# Reading a nanobody interface, mutation by mutation

The starting design is a nanobody (VHH) of 126 residues, and it has no well-defined modelled position on its target, a transcriptional regulator from Thalassospira. All structures and changes in binding described here are computed predictions, not experimental observations.

Target sequence, possibly one domain of the protein: MITPVQSKMARAALDWTLGLTTHHSGVSQNTISRFERGGVSNQSTISALKFAYENAGIIFLDEENEGPGIRIKKNG

Starting design: QVQLQESGGGLVQAGGSLRLSCAASGNIFRIHEMGWYRQAPGKERELVASIFRLGITVYADSVKGRFTISRDNAKNTVYLQMNSLKPEDTAVYYCAALALLPGGDPDDAIGFTDYWGQGTQVTVSS

A model of the two together, with the target as the first chain:
């Protein structure tokens, strides 16, 4: 599952507003904002956001030895 | 109104190359995404490649390594370089753009509208 900071990183890389994120994910702007402020969100909401970001070319990095991060797919 | 004008389609032999271009014109404030879709006879329209405003690209698995999408933001134009063409690439190719018109709110999902070109035929012969 992705973290709030990874959602913000993905949006910045894609230049997605909350409205554009809603357009691609189907998750309401209020729900995205609550998740990104650290509020409780269900797994289906977090999965929908992750799916939208990954379909747009974002790779989410595990936190094993470093903090949370993202990478952009080289060839899509 | 926003208009998308495609060019570069045609007939080519397998292994050949084509370069598609699509220019967006009209009263546009911002284009968030531009891309190419294709539809072969009897099949559903599928994404080929898209490019977001800051340069992130997405490709269908079937075209990775052979096709390259690029964008000239100053001209509101997207290009698709198609190399190593195969007969299965035969389809009508449609340009698409997700755009905001002047007066629209970039923070509002409703303010962005999908626009489509008329399509250009690409035929790859054996």
């Amino acid at each position: 599952m992705i973290t709030p900071v990874q959602s913000k990183m993905a949006r910045a890389a894609l230049d997605w507003t909350l409205g554009l994120t809603t357009h691609h994910s189907g998750v309401s702007q209020n729900t995205i904002s609550r998740f990104e402020r650290g509020g409780v969100s269900n797994q289906s909401t977090i999965s929908a956001l992750k799916f939208a970001y990954e379909n747009a070319g974002i790779i989410f990095l595990d936190e094993e030895n470093e903090g949370p991060g993202i990478r952009i797919k080289k060839n899509g | 109104q926003v208009q998308l004008q495609e060019s570069g389609g045609g007939l080519v032999q397998a292994g050949g190359s084509l370069r598609l271009s699509c220019a967006a014109s009209g009263n546009i404030f911002r284009i968030h995404e531009m891309g190419w879709y294709r539809q072969a006879p009897g099949k559903e329209r599928e994404l080929v490649a898209s490019i977001f405003r800051l340069g992130i690209t997405v490709y269908a698995d079937s075209v990775k390594g052979r096709f390259t999408i690029s964008r000239d933001n100053a001209k509101n134009t997207v290009y698709l370089q198609m190399n190593s063409l195969k007969p299965e690439d035969t389809a009508v190719y449609y340009c698409a753009a997700l755009a905001l018109l002047p007066g629209g709110d970039p923070d509002d999902a409703i303010g962005f509208t999908d626009y489509w070109g008329q399509g250009t035929q690409v035929t790859v012969s054996s």

Numbering is sequential along each chain, rather than by an antibody scheme. Every mutation is in the binder and is made on the parent, meaning the best design so far.

## CDR1, CDR2 and the base of CDR3

Q: What happens when CDR1 receives H to Y at position 32 and E to N at position 33?

A: Predicted affinity is lower. The pair enlarges an aromatic side chain and removes a negative charge, but the binder's placement stays uncertain, so contacts cannot explain the loss. The starting design remains the parent.

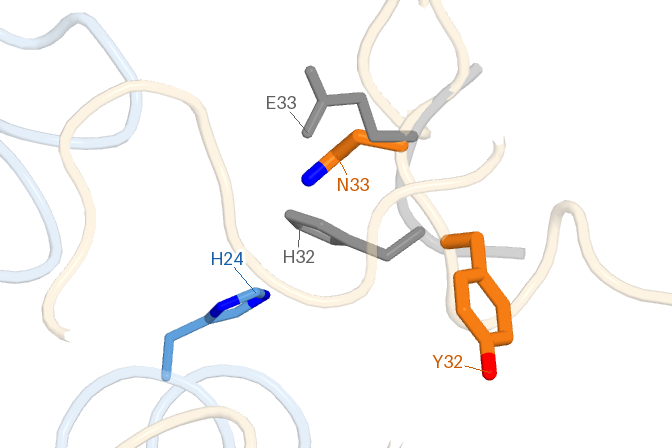
H to Y at position 32 and E to N at position 33 near target H24, with the old binder laid onto the new pose, old side chains gray, new ones orange and target residues blue. Dashes in these pictures mark polar contacts in a single prediction; the text goes by what most predictions agree on, which may be fewer bonds.

Q: Suppose H to Y at position 32 comes with L to G at position 54 and V to I at position 58 in CDR2, plus A to V at position 99 in CDR3?

A: This combination is expected to reduce affinity. Glycine removes a hydrophobic side chain and frees the backbone, while the other mutations add bulk. No reliable pose emerges to show which matters.

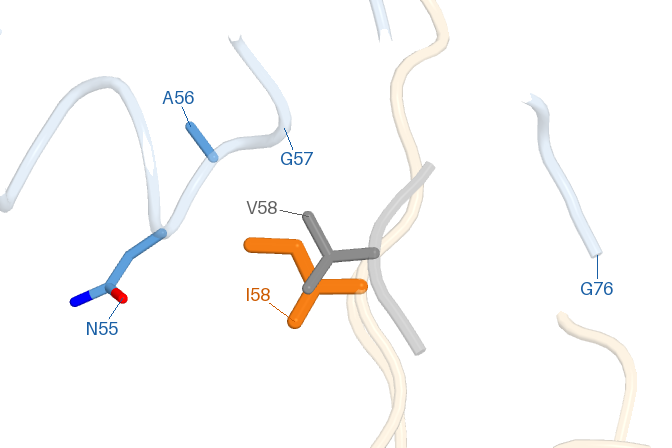
V to I at position 58, with target N55, A56, G57 and G76.

## Side chains of CDR2, with two sites in CDR3

Q: How does CDR2 take F to W at position 52 and T to F at position 57?

A: Predicted affinity falls below the parent's. Large aromatic rings can bury more surface, but only where there is room, and this design finds no definite place on the target.

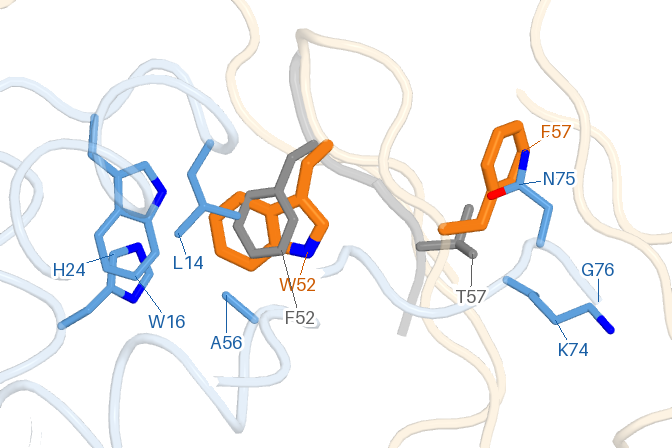
F to W at position 52 and T to F at position 57, with target L14, W16, H24, A56 and N75 among the residues drawn.

Q: What about L to Q at position 54, I to T at position 56, D to F at position 107 and D to Q at position 114?

A: Together they are expected to reduce affinity. CDR2 becomes more polar and CDR3 loses two negative charges. The pose is unresolved, so no single mutation can be blamed.

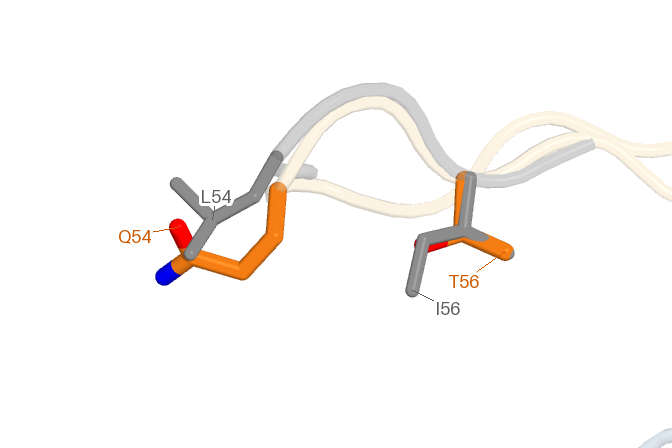
I to T at position 56 and L to Q at position 54, with the old binder laid onto the new pose and no target residue close enough to draw.

Q: And R to I at position 53, L to R at position 54, I to F at position 56 and P to S at position 106?

A: The design has lower predicted affinity. It shifts a positive charge along CDR2, adds a ring and removes a proline's constraint on CDR3. There are no dependable contacts to interpret.

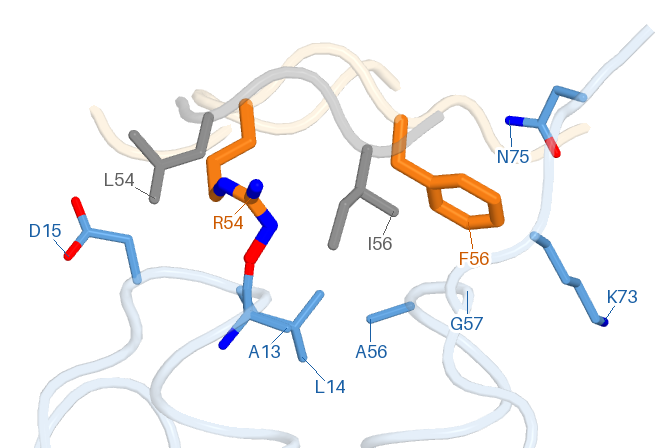
I to F at position 56 and L to R at position 54, with target A13, L14, D15, A56, G57, K73 and N75.

Q: What does I to N at position 56 do alone?

A: It is expected to reduce affinity. Asparagine is similar in size to isoleucine but needs hydrogen-bond partners. The position may prefer a nonpolar side chain, though neither design is placed well enough to show why.

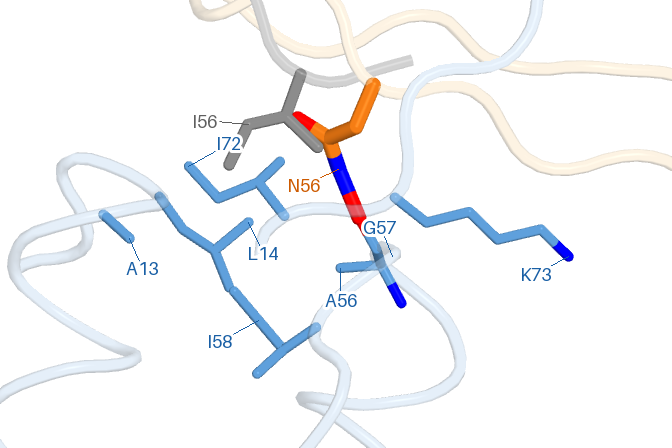
I to N at position 56, with target A13, L14, A56, G57, I58, I72 and K73.

Q: What if I to N at position 56 is paired with F to Y at position 52?

A: Predicted affinity is again lower than the parent's. Tyrosine's added hydroxyl does not make up for the asparagine, and the binder's position remains in doubt.

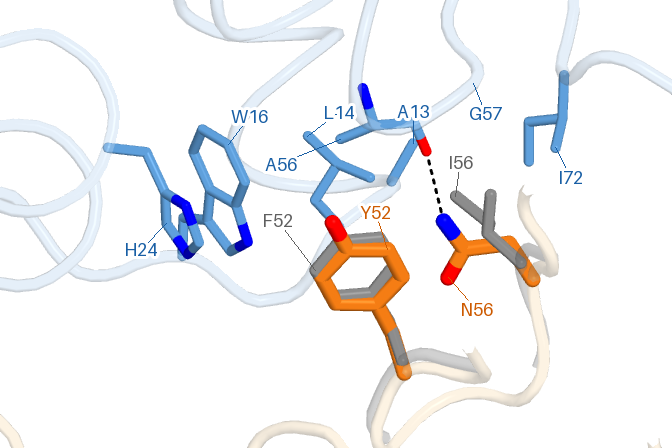
I to N at position 56 and F to Y at position 52, with target A13, L14, W16, H24, A56, G57 and I72.

Q: Where does I to F at position 56 lead on its own?

A: To lower predicted affinity, still without a settled pose. Phenylalanine keeps the position nonpolar, so hydrophobicity seems insufficient. Isoleucine's compact, branched shape may matter too.

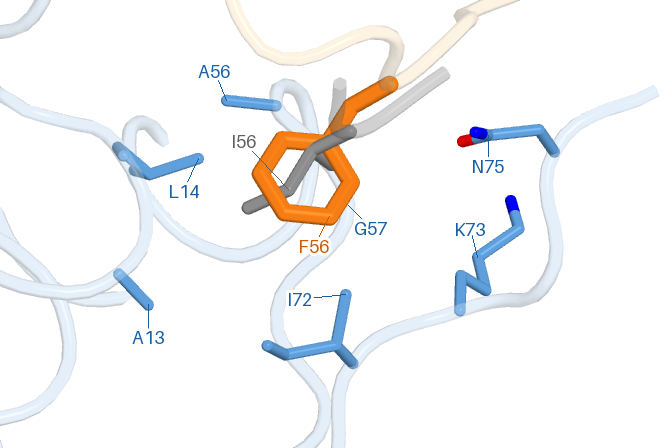
I to F at position 56, with target A13, L14, A56, G57, I72, K73 and N75.

Q: What follows from Y to L at position 59, in CDR2, and D to T at position 108, in CDR3?

A: Predicted affinity is essentially unchanged. Contacts can now be read: binder L59 rests against target N75, and binder T108 grazes target T17, G19 and Q29. They bring no clear advantage, so the starting design stays the parent.

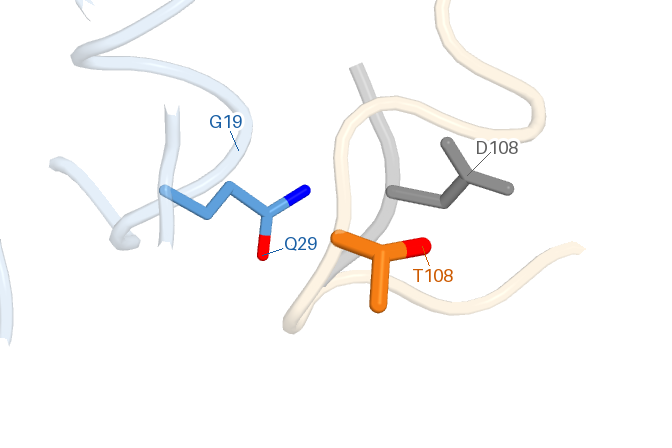
D to T at position 108, with target G19 and Q29.

## Position 32 in CDR1

Q: What does H to Y at position 32 do by itself?

A: Predicted affinity is much higher, and this design becomes the parent. Where the histidine has no defined contacts, binder Y32 lies against target T17 and L20. The larger, less polar ring plausibly covers the threonine's methyl group and the leucine better.

The first two designs also contain this tyrosine, so their other mutations evidently cancel its benefit. The first differs from this one only by N33, which argues for keeping the binder's E33.

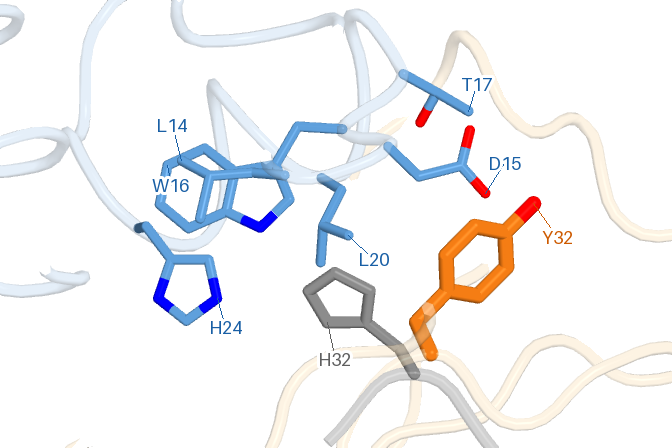
H to Y at position 32, with target L14, D15, W16, T17, L20 and H24.

## The CDR3 and CDR2 surfaces

Q: How does this parent respond to P to S at position 106 and F to Y at position 112?

A: The pair is expected to reduce affinity sharply. In the parent, binder P106 sits against target T17, and its backbone hydrogen-bonds to that residue and to the backbone of target G19. Binder F112 covers target G19 and L20.

After the mutations, the pose is no longer reliable. Serine may loosen the loop, or tyrosine's hydroxyl may fit poorly on a nonpolar patch. This design cannot separate the two.

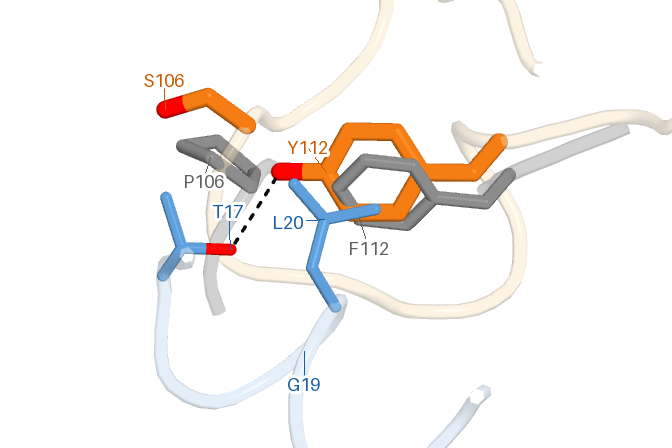
F to Y at position 112 and P to S at position 106, with target T17, G19 and L20.

Q: What comes of F to L at position 52, I to R at position 56, F to H at position 112 and D to T at position 114?

A: Predicted affinity is far lower, and the binder loses its defined placement. In the parent, binder F52 meets target L14, W16 and A56, while binder I56 nestles against target A13, L14 and I72. Binder F112 lies on target G19 and L20, and binder D114 just reaches target H23.

Putting arginine and histidine on nonpolar patches is a plausible cause. That fits the earlier losses at position 56, although none of the four mutations is isolated.

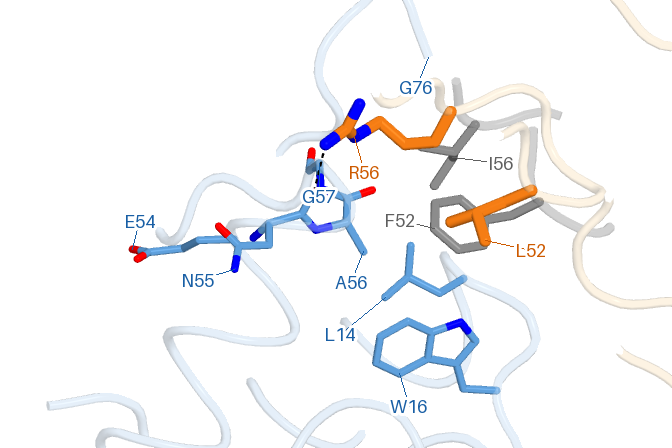
I to R at position 56 and F to L at position 52, with target L14, W16, E54, N55, A56, G57 and G76.

## CDR1 and the flanks of CDR2

Q: What is the effect of R to K at position 30 and Y to Q at position 59?

A: They are expected to enhance affinity, and both pass into the new parent. Binder residue 30 has no persistent target contact before or after. Binder Y59 leans on target N75, whereas Q59 hydrogen-bonds to that residue's backbone. A flexible amide may suit this polar end of the target chain, but the gain belongs to the pair.

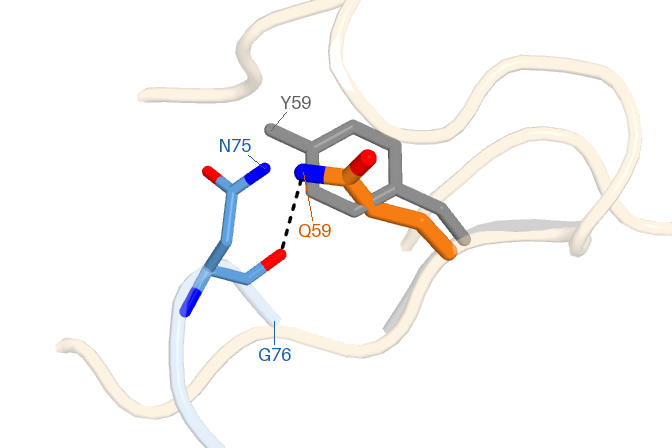
Y to Q at position 59, with target N75 and G76.

Q: Now consider Y to E at position 32 with T to H at position 57. Which way does it go?

A: Predicted affinity drops steeply, and the pose becomes uncertain. Binder Y32 covers target T17 and L20 in the parent, while binder T57 only brushes target N75 and G76. Replacing the ring with a charge beside a leucine is the likelier cause, given what tyrosine achieves alone, but the histidine may contribute.

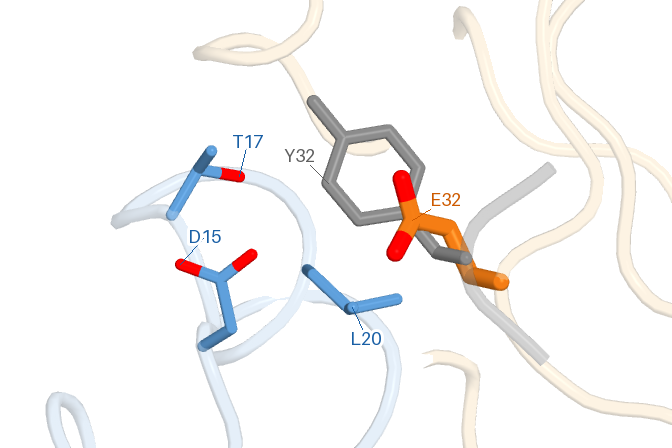
Y to E at position 32, with target D15, T17 and L20.

Q: What about the single mutation L to V at position 54?

A: It is expected to reduce affinity greatly. Binder L54 rests against target D15, and with valine the whole complex becomes ill-defined. Valine is shorter and branches closer to the backbone, so it may miss that contact or disturb the loop. The earlier designs with glycine, glutamine or arginine here are consistent with a preference for leucine, though each has other mutations.

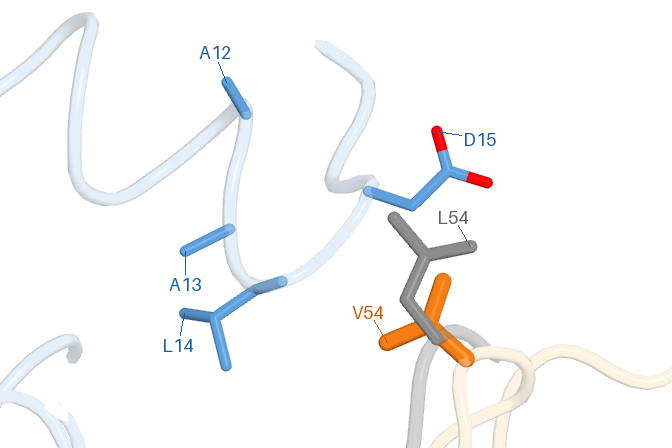
L to V at position 54, with target A12, A13, L14 and D15.

## Position 52 and CDR3

Q: What happens with F to A at position 52, L to V at position 98, I to S at position 110 and T to G at position 113?

A: Predicted affinity is higher, and all four mutations are kept. Binder F52 contacts target L14, W16 and A56, but A52 only skims target L14. Binder L98 presses on target L20 and H23, while V98 lightly touches those and H24. Binder positions 110 and 113 make no lasting contact in either design.

Elsewhere, binder E33 gains a hydrogen bond to target W16, and binder T57 gains one to target N75. Binder Q59 loses its bond to the N75 backbone and rests against that residue instead. Smaller side chains may let the surfaces settle differently, but no mutation can be credited alone.

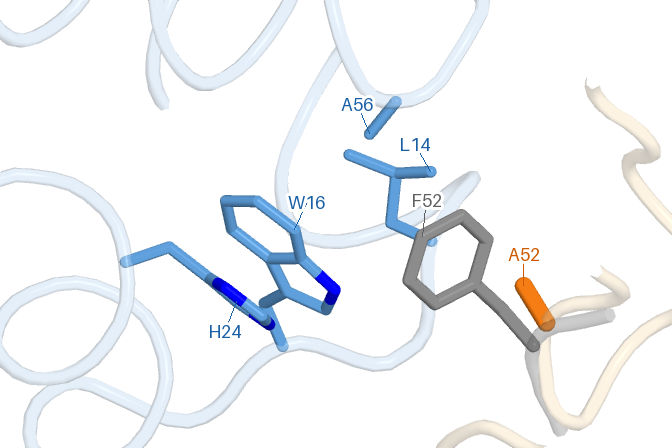
F to A at position 52, with target L14, W16, H24 and A56.

## The whole interface

That design is the best overall, with much higher predicted affinity than the start and a moderately confident modelled interface. It carries K30, Y32, A52, Q59, V98, S110 and G113.

Final design: QVQLQESGGGLVQAGGSLRLSCAASGNIFKIYEMGWYRQAPGKERELVASIARLGITVQADSVKGRFTISRDNAKNTVYLQMNSLKPEDTAVYYCAAVALLPGGDPDDASGFGDYWGQGTQVTVSS

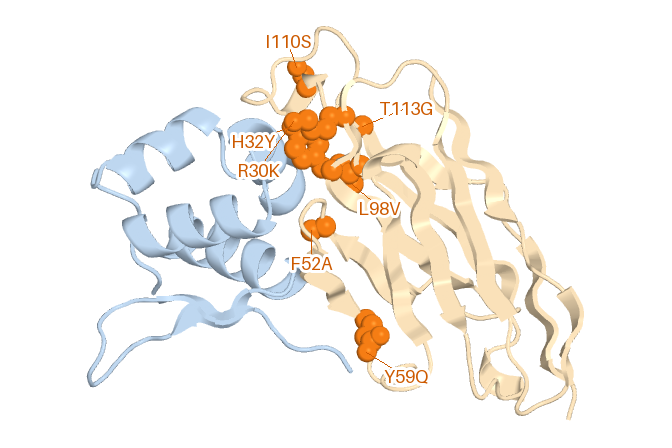
The final complex, with the target pale blue, the binder pale orange and side chains that differ from the start as orange spheres.

The predictions favor nonpolar cover for the target's T17 to L20 stretch. Binder Y32 has the clearest support, accompanied by F112 and by P106 with its backbone hydrogen bonds. In CDR2, they favor a branched hydrophobic residue, I56, against target A13, L14 and I72, and leucine at position 54 against target D15.

Polar partners complete the modelled interface. Binder E33 hydrogen-bonds to target W16 and H24, and binder R53 forms a salt bridge with target D15. Binder T57 bonds to target N75, binder D107 (through its backbone) and D108 to target Q29, and binder D114 to target H23. None of these is tested by a lone mutation of a parent. Binder framework residue K64 lies near target K73, a possible repulsion that is also untested.

The predictions argue against shortening L54, making position 56 polar or aromatic, or replacing E33 with asparagine. Less directly, they discourage a charge at position 32 and changing P106 and F112 together. Small side chains at positions 52 and 98 are favored as part of a combination, so filling every space appears less useful than matching each patch in shape and chemistry.